# Designing a minibinder against a PUA domain

The target is the PUA domain of probable tRNA pseudouridine synthase B from Pyrococcus horikoshii.

Target sequence: LPKIWIKDSAVAAVAHGANLTVPGIVKLNVGIKRGDLVAIMTLKDELVALGKAMMTSQEMMQRSKGIAVDVEKVFM

Starting binder: MELTKEELLEAAEEAVDKFSDLYKKGQVLLERDGNTIYIYQPKNLSPEAEKAFELLERAFRAFGFNVKVVKQ

Co-folded model of the target and the binder:
Amino acid sequence: LPKIWIKDSAVAAVAHGANLTVPGIVKLNVGIKRGDLVAIMTLKDELVALGKAMMTSQEMMQRSKGIAVDVEKVFM
Amino acid sequence: MELTKEELLEAAEEAVDKFSDLYKKGQVLLERDGNTIYIYQPKNLSPEAEKAFELLERAFRAFGFNVKVVKQ
Repeated sequence: LPKIWIKDSAVAAVAHGANLTVPGIVKLNVGIKRGDLVAIMTLKDELVALGKAMMTSQEMMQRSKGIAVDVEKVFM
Repeated sequence: MELTKEELLEAAEEAVDKFSDLYKKGQVLLERDGNTIYIYQPKNLSPEAEKAFELLERAFRAFGFNVKVVKQ
């Protein structure tokens, strides 16, 4: 799966089922499309959640706000 | 009419998608640190893949980001 690595400060919210917003993102794989299933990872490469991308990879990097991933299943 | 920065980013996205297998294996990453975007890509990409990632770099620069390309 394409991966999105998030800030330590965003992990708790996503682990409790909050959607991932753009400011929480540190790095990601190129090529994510809207609707893609993606894995949300800690910076230690631990799986936090799976969700549906609401933005492309490039939009996630370019934008300053908005919902990047609609979180569907939490593993933490 | 000239391409807008949004159209340029979309064109870059389409160009990069042709080489999606590279980044699905974790070989191509985008990282943002403030106003700087890092593009992490493999060395020795084909000329076509190189041009696609150059277009992506141009697109992010058109949005006003600093861009740093890291070849590894």

Every effect comes from comparing predicted interfaces, so structures and outcomes alike are computed rather than measured.

## Round 1

Problem: How does the starting binder respond to Glu13→Gln in helix 1, Val28→Thr in a loop and Phe60→His in helix 3?

Solution: The predicted effect is negative, so the replacements are dropped. Gln13 shifts a hydrogen bond from target Thr56 to Gln58, and Thr28 preserves valine's contacts. His60 loses phenylalanine's packing against target Met61, a plausible hydrophobic cost.

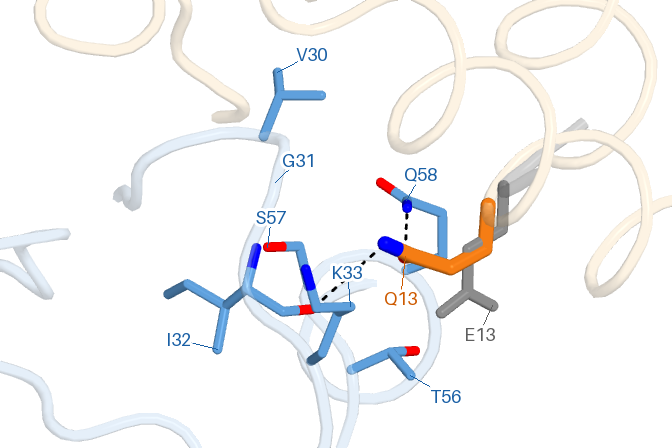
Glu13→Gln near target Lys33, Thr56 and Gln58, with the old side chain gray, the new one orange and target residues blue. Dashes in these pictures mark polar contacts in a single prediction; only those that persist from model to model count as bonds in the text.

## Round 2

Problem: What follows from Glu13→Ser in helix 1, Ser20→Ala in a loop and Lys24→Leu in helix 2?

Solution: This design outperforms the start in silico and becomes the current lead. Ser13 gives up target Thr56 but still meets Gln58, Ala20 gains a nonpolar contact with target Val30, and Leu24 makes no lasting contact. Binder Tyr23 and Leu56 lose their packing. Either Ser13 or Ala20 may help, but neither is tested alone.

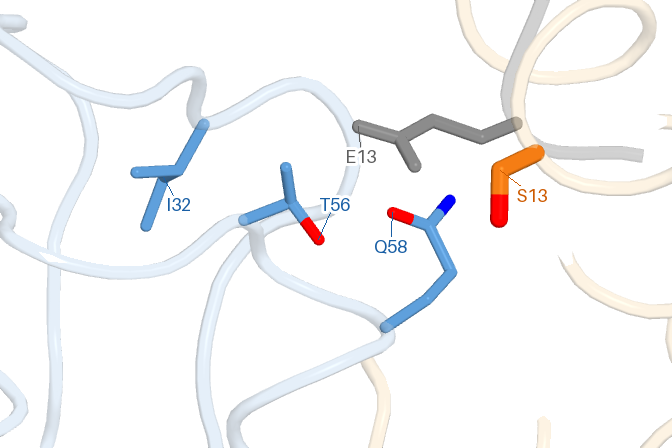
Glu13→Ser beside target Ile32, Thr56 and Gln58.

## Round 3

Problem: Helix 1 receives Leu9→Phe and Phe19→Tyr, and helix 3 receives Phe63→Met. What happens?

Solution: The modelled interaction gets much weaker, and the current lead stays. Phe9 reaches target Gln58 and Glu59 as well as Gln62, Met63 still meets target Gln62, and Tyr19 lies outside the interface. These contacts do not explain the drop.

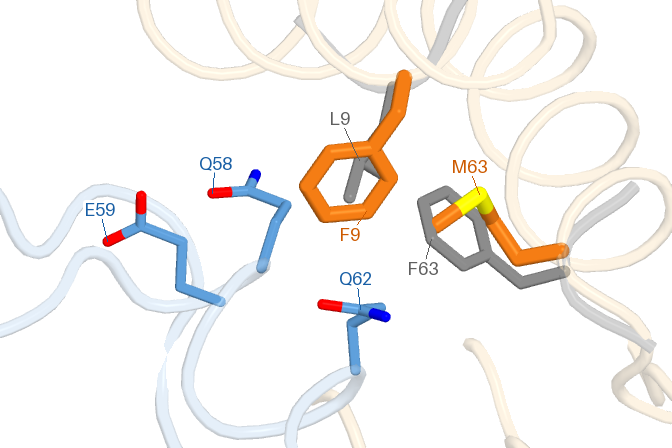
Leu9→Phe and Phe63→Met with target Gln58, Glu59 and Gln62.

## Round 4

Problem: How do Gly26→Thr in helix 2, Leu30→Phe in strand 1 and Ile37→Met in strand 2 fare?

Solution: The variant scores below the current lead and is set aside. Thr26 loses a faint contact with target Asn29, while Met37 stays against target Met61. Phe30 keeps leucine's contacts with target Leu28, Val30 and Met61 and adds Ser57 and Gln58. The ring touches more but may fit this hydrophobic patch less well.

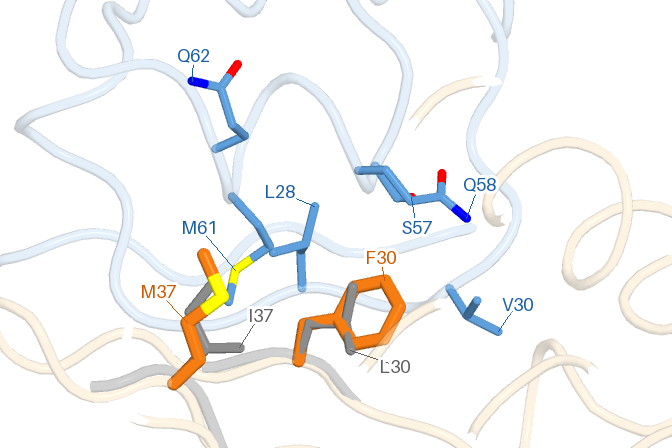
Leu30→Phe and Ile37→Met among target Leu28, Val30, Ser57, Gln58 and Met61.

## Round 5

Problem: What is the effect of Leu9→Ala in helix 1 with Ala20→Glu in a loop?

Solution: The pair is predicted to be damaging and is discarded. Ala9 exchanges packing on target Gln62 for a backbone hydrogen bond to Gln58, and Glu20 leaves target Val30. Binder Arg32 also loses its backbone pairing with target Val26. New packing elsewhere apparently fails to compensate.

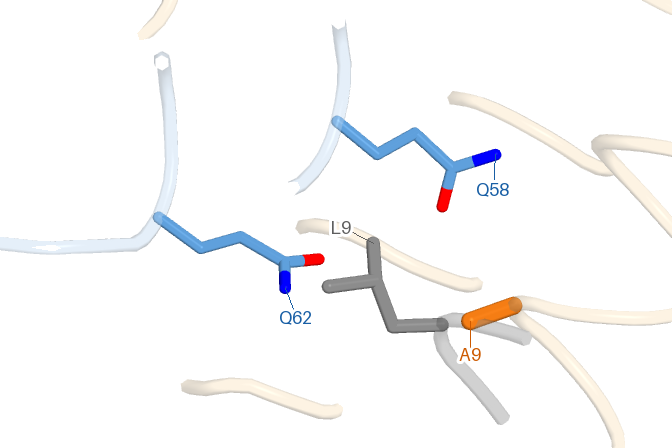
Leu9→Ala near target Gln58 and Gln62.

## Round 6

Problem: What comes of Leu29→Glu in strand 1 and Pro47→Glu in helix 3?

Solution: They are predicted to be tolerated, leaving the result about level, and are not adopted. Glu29 trades packing on target Trp5 and Asn29 for a salt bridge with Lys27, which may offset the loss. Position 47 remains off the interface.

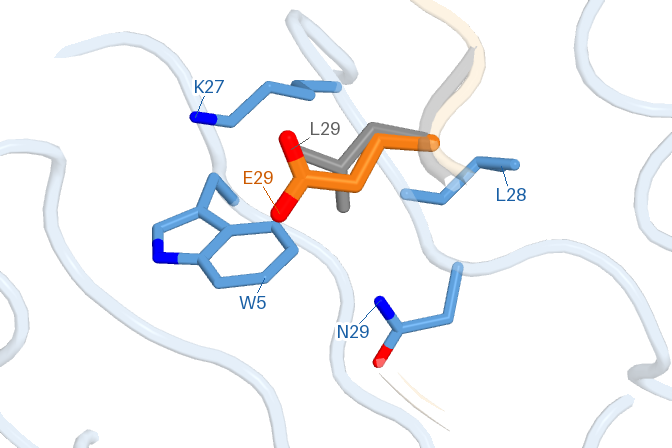
Leu29→Glu with target Trp5, Lys27 and Asn29.

## Round 7

Problem: How does the binder fare with Phe60→Tyr and Phe63→Met, both in helix 3?

Solution: It scores far below the current lead, which stands. Tyr60 retains target Met61 but loses Gln58. Met63 only grazes target Gln62, and binder Leu9 lets go of that residue. The phenylalanines probably cover this target helix better.

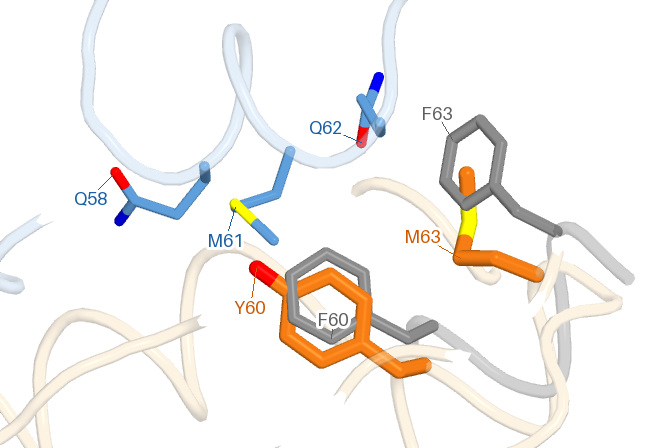
Phe60→Tyr and Phe63→Met facing target Gln58, Met61 and Gln62.

## Round 8

Problem: What do Asp17→Gln in helix 1 and Leu30→Tyr in strand 1 do?

Solution: Their predicted effect is strongly negative, and neither is kept. Gln17 swaps a hydrogen bond to target Gln58 for packing on Gly31 and Lys33. Tyr30 hydrogen-bonds to target Gln58 but stops packing against Leu28, suggesting that a large, polar-tipped ring suits this patch poorly.

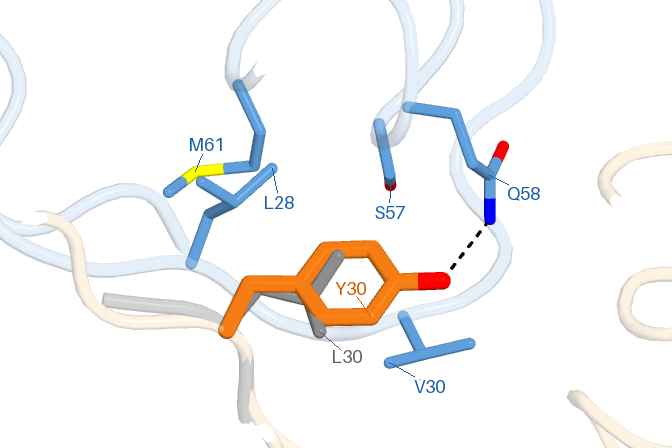
Leu30→Tyr among target Leu28, Val30, Gln58 and Met61.

## Round 9

Problem: Helix 1 takes Lys5→Pro and Ser13→Glu. What is the result?

Solution: The variant underperforms badly in silico and is rejected. Glu13 restores the hydrogen bond to target Thr56 but sits near the like charge of target Glu59. Pro5 has no steady target contact, though it could disturb its helix. Either effect might contribute.

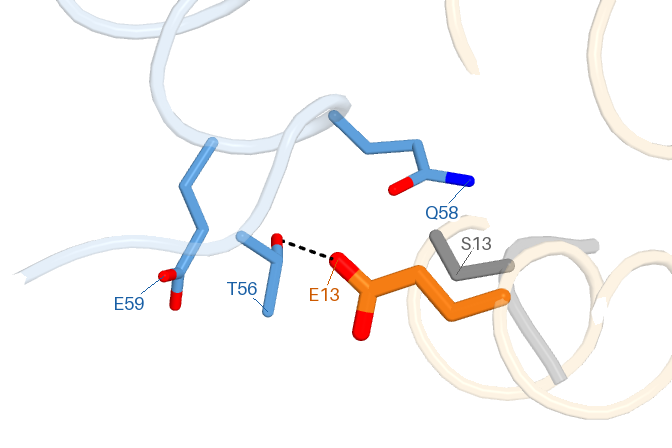
Ser13→Glu near target Thr56, Gln58 and Glu59.

## Round 10

Problem: How do the loop replacements Ala20→Pro and Phe65→Ala perform?

Solution: The modelled interaction gets weaker, so both are dropped. Pro20 loses target Val30, although binder Tyr23 and Phe53 now reach it. Ala65 loses target Gln62, presumably because a methyl group cannot span the gap the ring fills.

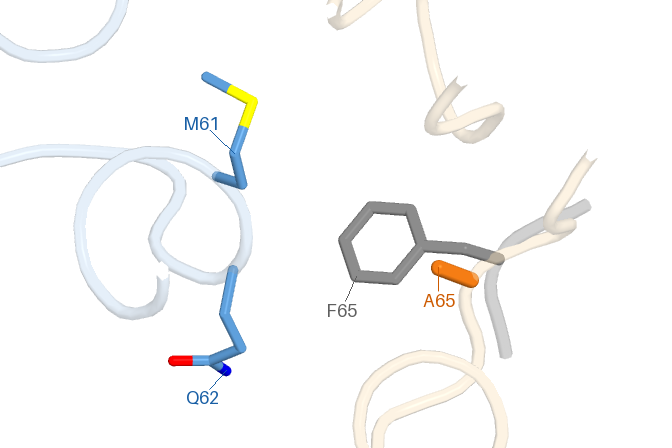
Phe65→Ala beside target Met61 and Gln62.

## Round 11

Problem: What happens with Asp21→Met in a loop plus Leu30→Ser and Glu31→Asp in strand 1?

Solution: The set is predicted to be severely damaging and is discarded. The binder cannot be placed reliably, so its new contacts are unknown. In the current lead, Asp21 forms a salt bridge with target Lys33, Leu30 fills the hydrophobic patch, and Glu31 rests on target Val26 and Lys27. Altering all three may remove too much support.

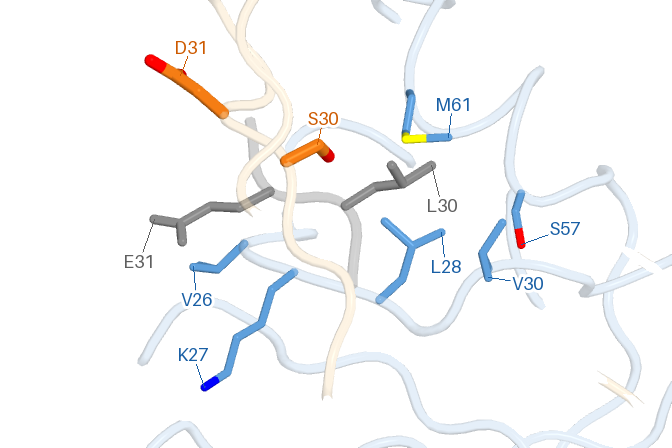
Leu30→Ser and Glu31→Asp with target Val26, Lys27, Leu28 and Met61.

## Round 12

Problem: Where do Glu31→Ile in strand 1 and Phe65→Leu in a loop leave the design?

Solution: It scores far below the current lead and goes no further. Ile31 keeps target Lys27 but loses Val26, and it has no charge to complement the lysine. Leu65 merely brushes target Met61 and Gln62. Both positions may need their original reach.

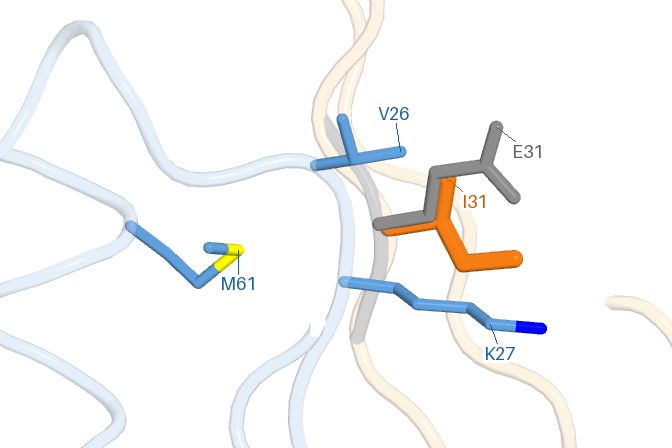
Glu31→Ile near target Val26, Lys27 and Met61.

## Round 13

Problem: What follows from Leu29→Phe in strand 1 and Phe65→Gln in a loop?

Solution: The predicted effect is negative, leaving the current lead in place. Phe29 moves from target Trp5 and Asn29 to Lys27. Gln65 abandons target Gln62 and hydrogen-bonds to the Met61 backbone, while binder Arg32 switches from that backbone to target Met60. The new polar bond may be a poor substitute for aromatic packing.

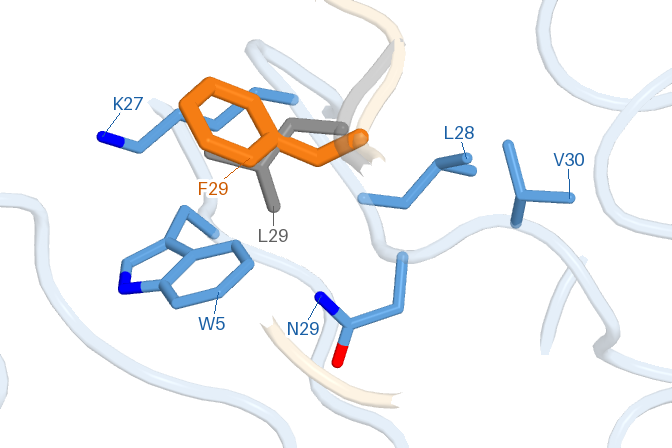
Leu29→Phe with target Trp5, Lys27 and Asn29.

## Round 14

Problem: How do Val28→Gly in a loop and Leu56→Ile in helix 3 fare?

Solution: The pair underperforms in silico and is not retained. Gly28 keeps the backbone hydrogen bond with target Val30 but has no side chain to lay against it, and binder Glu31 loses target Val26. Ile56 makes fuller contact with target Gln58, apparently too little in return.

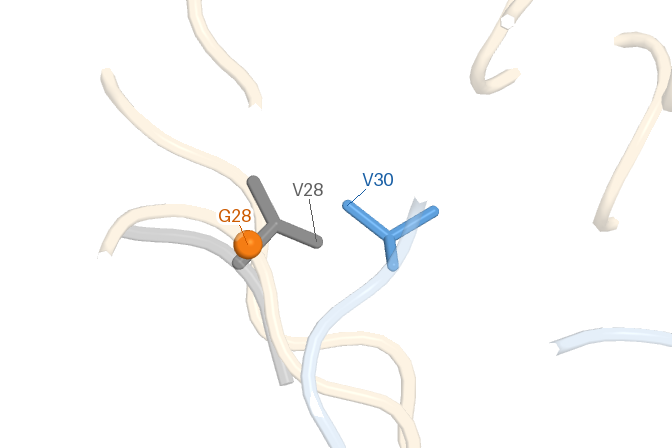
Val28→Gly beside target Val30.

## Round 15

Problem: What does pairing Leu30→Phe in strand 1 with Phe63→Val in helix 3 do?

Solution: The modelled interaction gets much weaker, and the pair is rejected. Phe30 again extends to target Ser57 and Gln58, while binder Val63 and Leu9 both lose target Gln62. The drop is larger than in round 4, hinting that covering Gln62 matters, though the accompanying replacements differ.

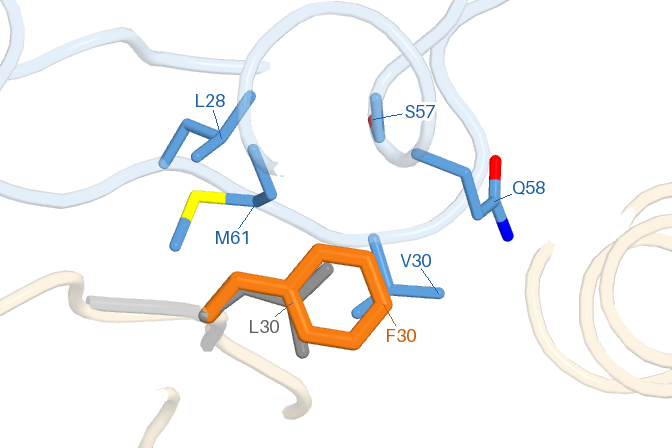
Leu30→Phe among target Leu28, Val30, Ser57, Gln58 and Met61.

## Round 16

Problem: Asp17→Asn in helix 1 joins Leu29→Phe and Glu31→Gln in strand 1. What results?

Solution: The combination is predicted to be damaging and is dropped. Asn17 exchanges a hydrogen bond to target Gln58 for contact with Gly31, Phe29 again shifts to target Lys27, and Gln31 preserves glutamate's packing. Removing negative charges near target Lys27 and Lys33 may be part of the cost.

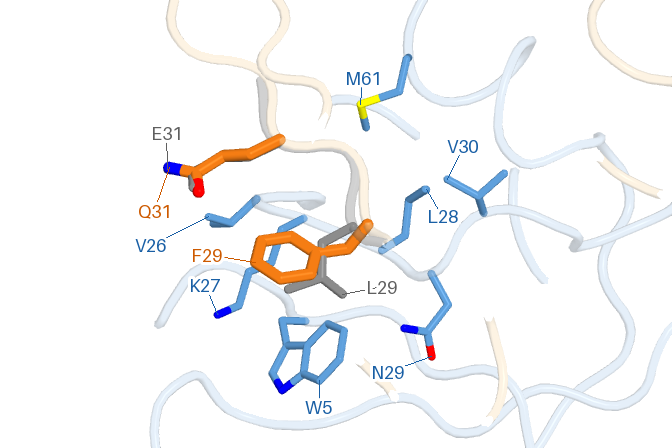
Glu31→Gln and Leu29→Phe with target Trp5, Val26, Lys27 and Asn29.

## Round 17

Problem: What comes of Asp17→Ser in helix 1, Val28→Gly in a loop and Phe60→Glu in helix 3?

Solution: The design scores far below the current lead and is set aside. Ser17 touches target Lys33 instead of bonding to Gln58, and Gly28 again forfeits packing on target Val30. Glu60 loses target Met61 and only skims Gln58 and Gln62, probably because a carboxylate is ill suited to covering methionine.

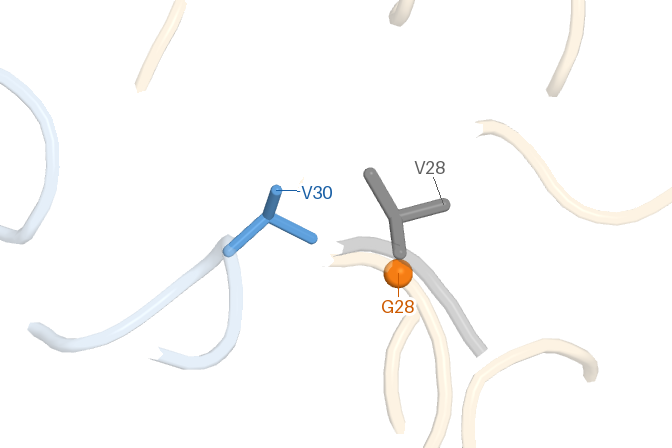
Val28→Gly next to target Val30.

## Round 18

Problem: How does the binder respond to Leu9→Met and Phe19→Tyr in helix 1?

Solution: The pair is predicted to be advantageous, and this design becomes the current lead. Met9 lies against target Gln58 rather than Gln62, while Tyr19 stays off the interface. Binder Ser13 now hydrogen-bonds to target Gln58, and binder Val16 and Lys25 reach target Val30. Flexible methionine may let the helix settle, but an indirect contribution from tyrosine is also possible.

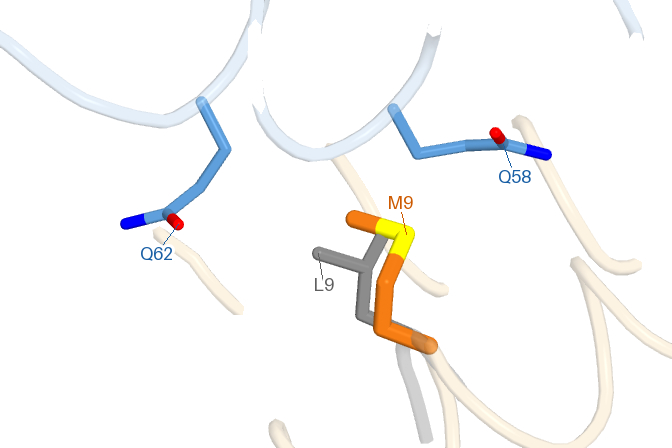
Leu9→Met near target Gln58 and Gln62.

## What the predictions favor

The best design overall comes from round 18 and outperforms the start in silico. It carries Leu9→Met, Glu13→Ser, Phe19→Tyr, Ser20→Ala and Lys24→Leu.

Final binder: MELTKEELMEAASEAVDKYADLYLKGQVLLERDGNTIYIYQPKNLSPEAEKAFELLERAFRAFGFNVKVVKQ

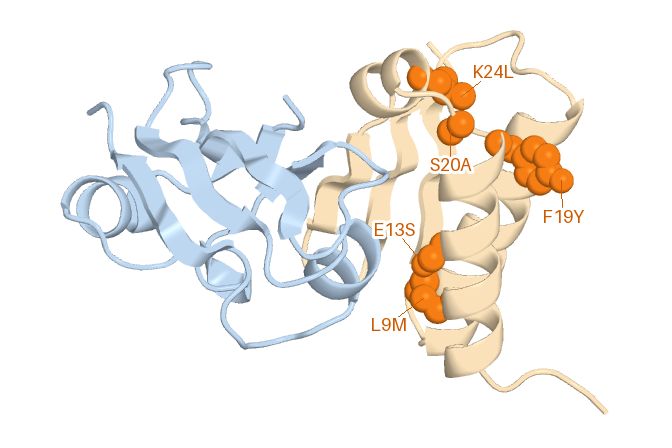
The final complex, with the target pale blue, the binder pale orange and side chains that differ from the start as orange spheres.

The predictions favor a binder whose Val28, Leu30 and Arg32 pair, backbone to backbone, with target Val30, Leu28 and Val26. Because replacements come in groups, side-chain preferences are inferences. Along this binder segment they point to valine at 28, leucine at 30 for the hydrophobic patch, and glutamate at 31 beside target Lys27. Position 29 accepts leucine or glutamate.

Against the target helix bearing Gln58, Met61 and Gln62, the models favor phenylalanines at binder positions 60, 63 and 65, with methionine at 9 and serine at 13. Binder Asp17 complements target Lys33, and further packing surrounds target Val30.

The predictions argue against aromatic or small polar residues at binder position 30, glycine at 28, glutamate at 13, and replacing any of the three interface phenylalanines.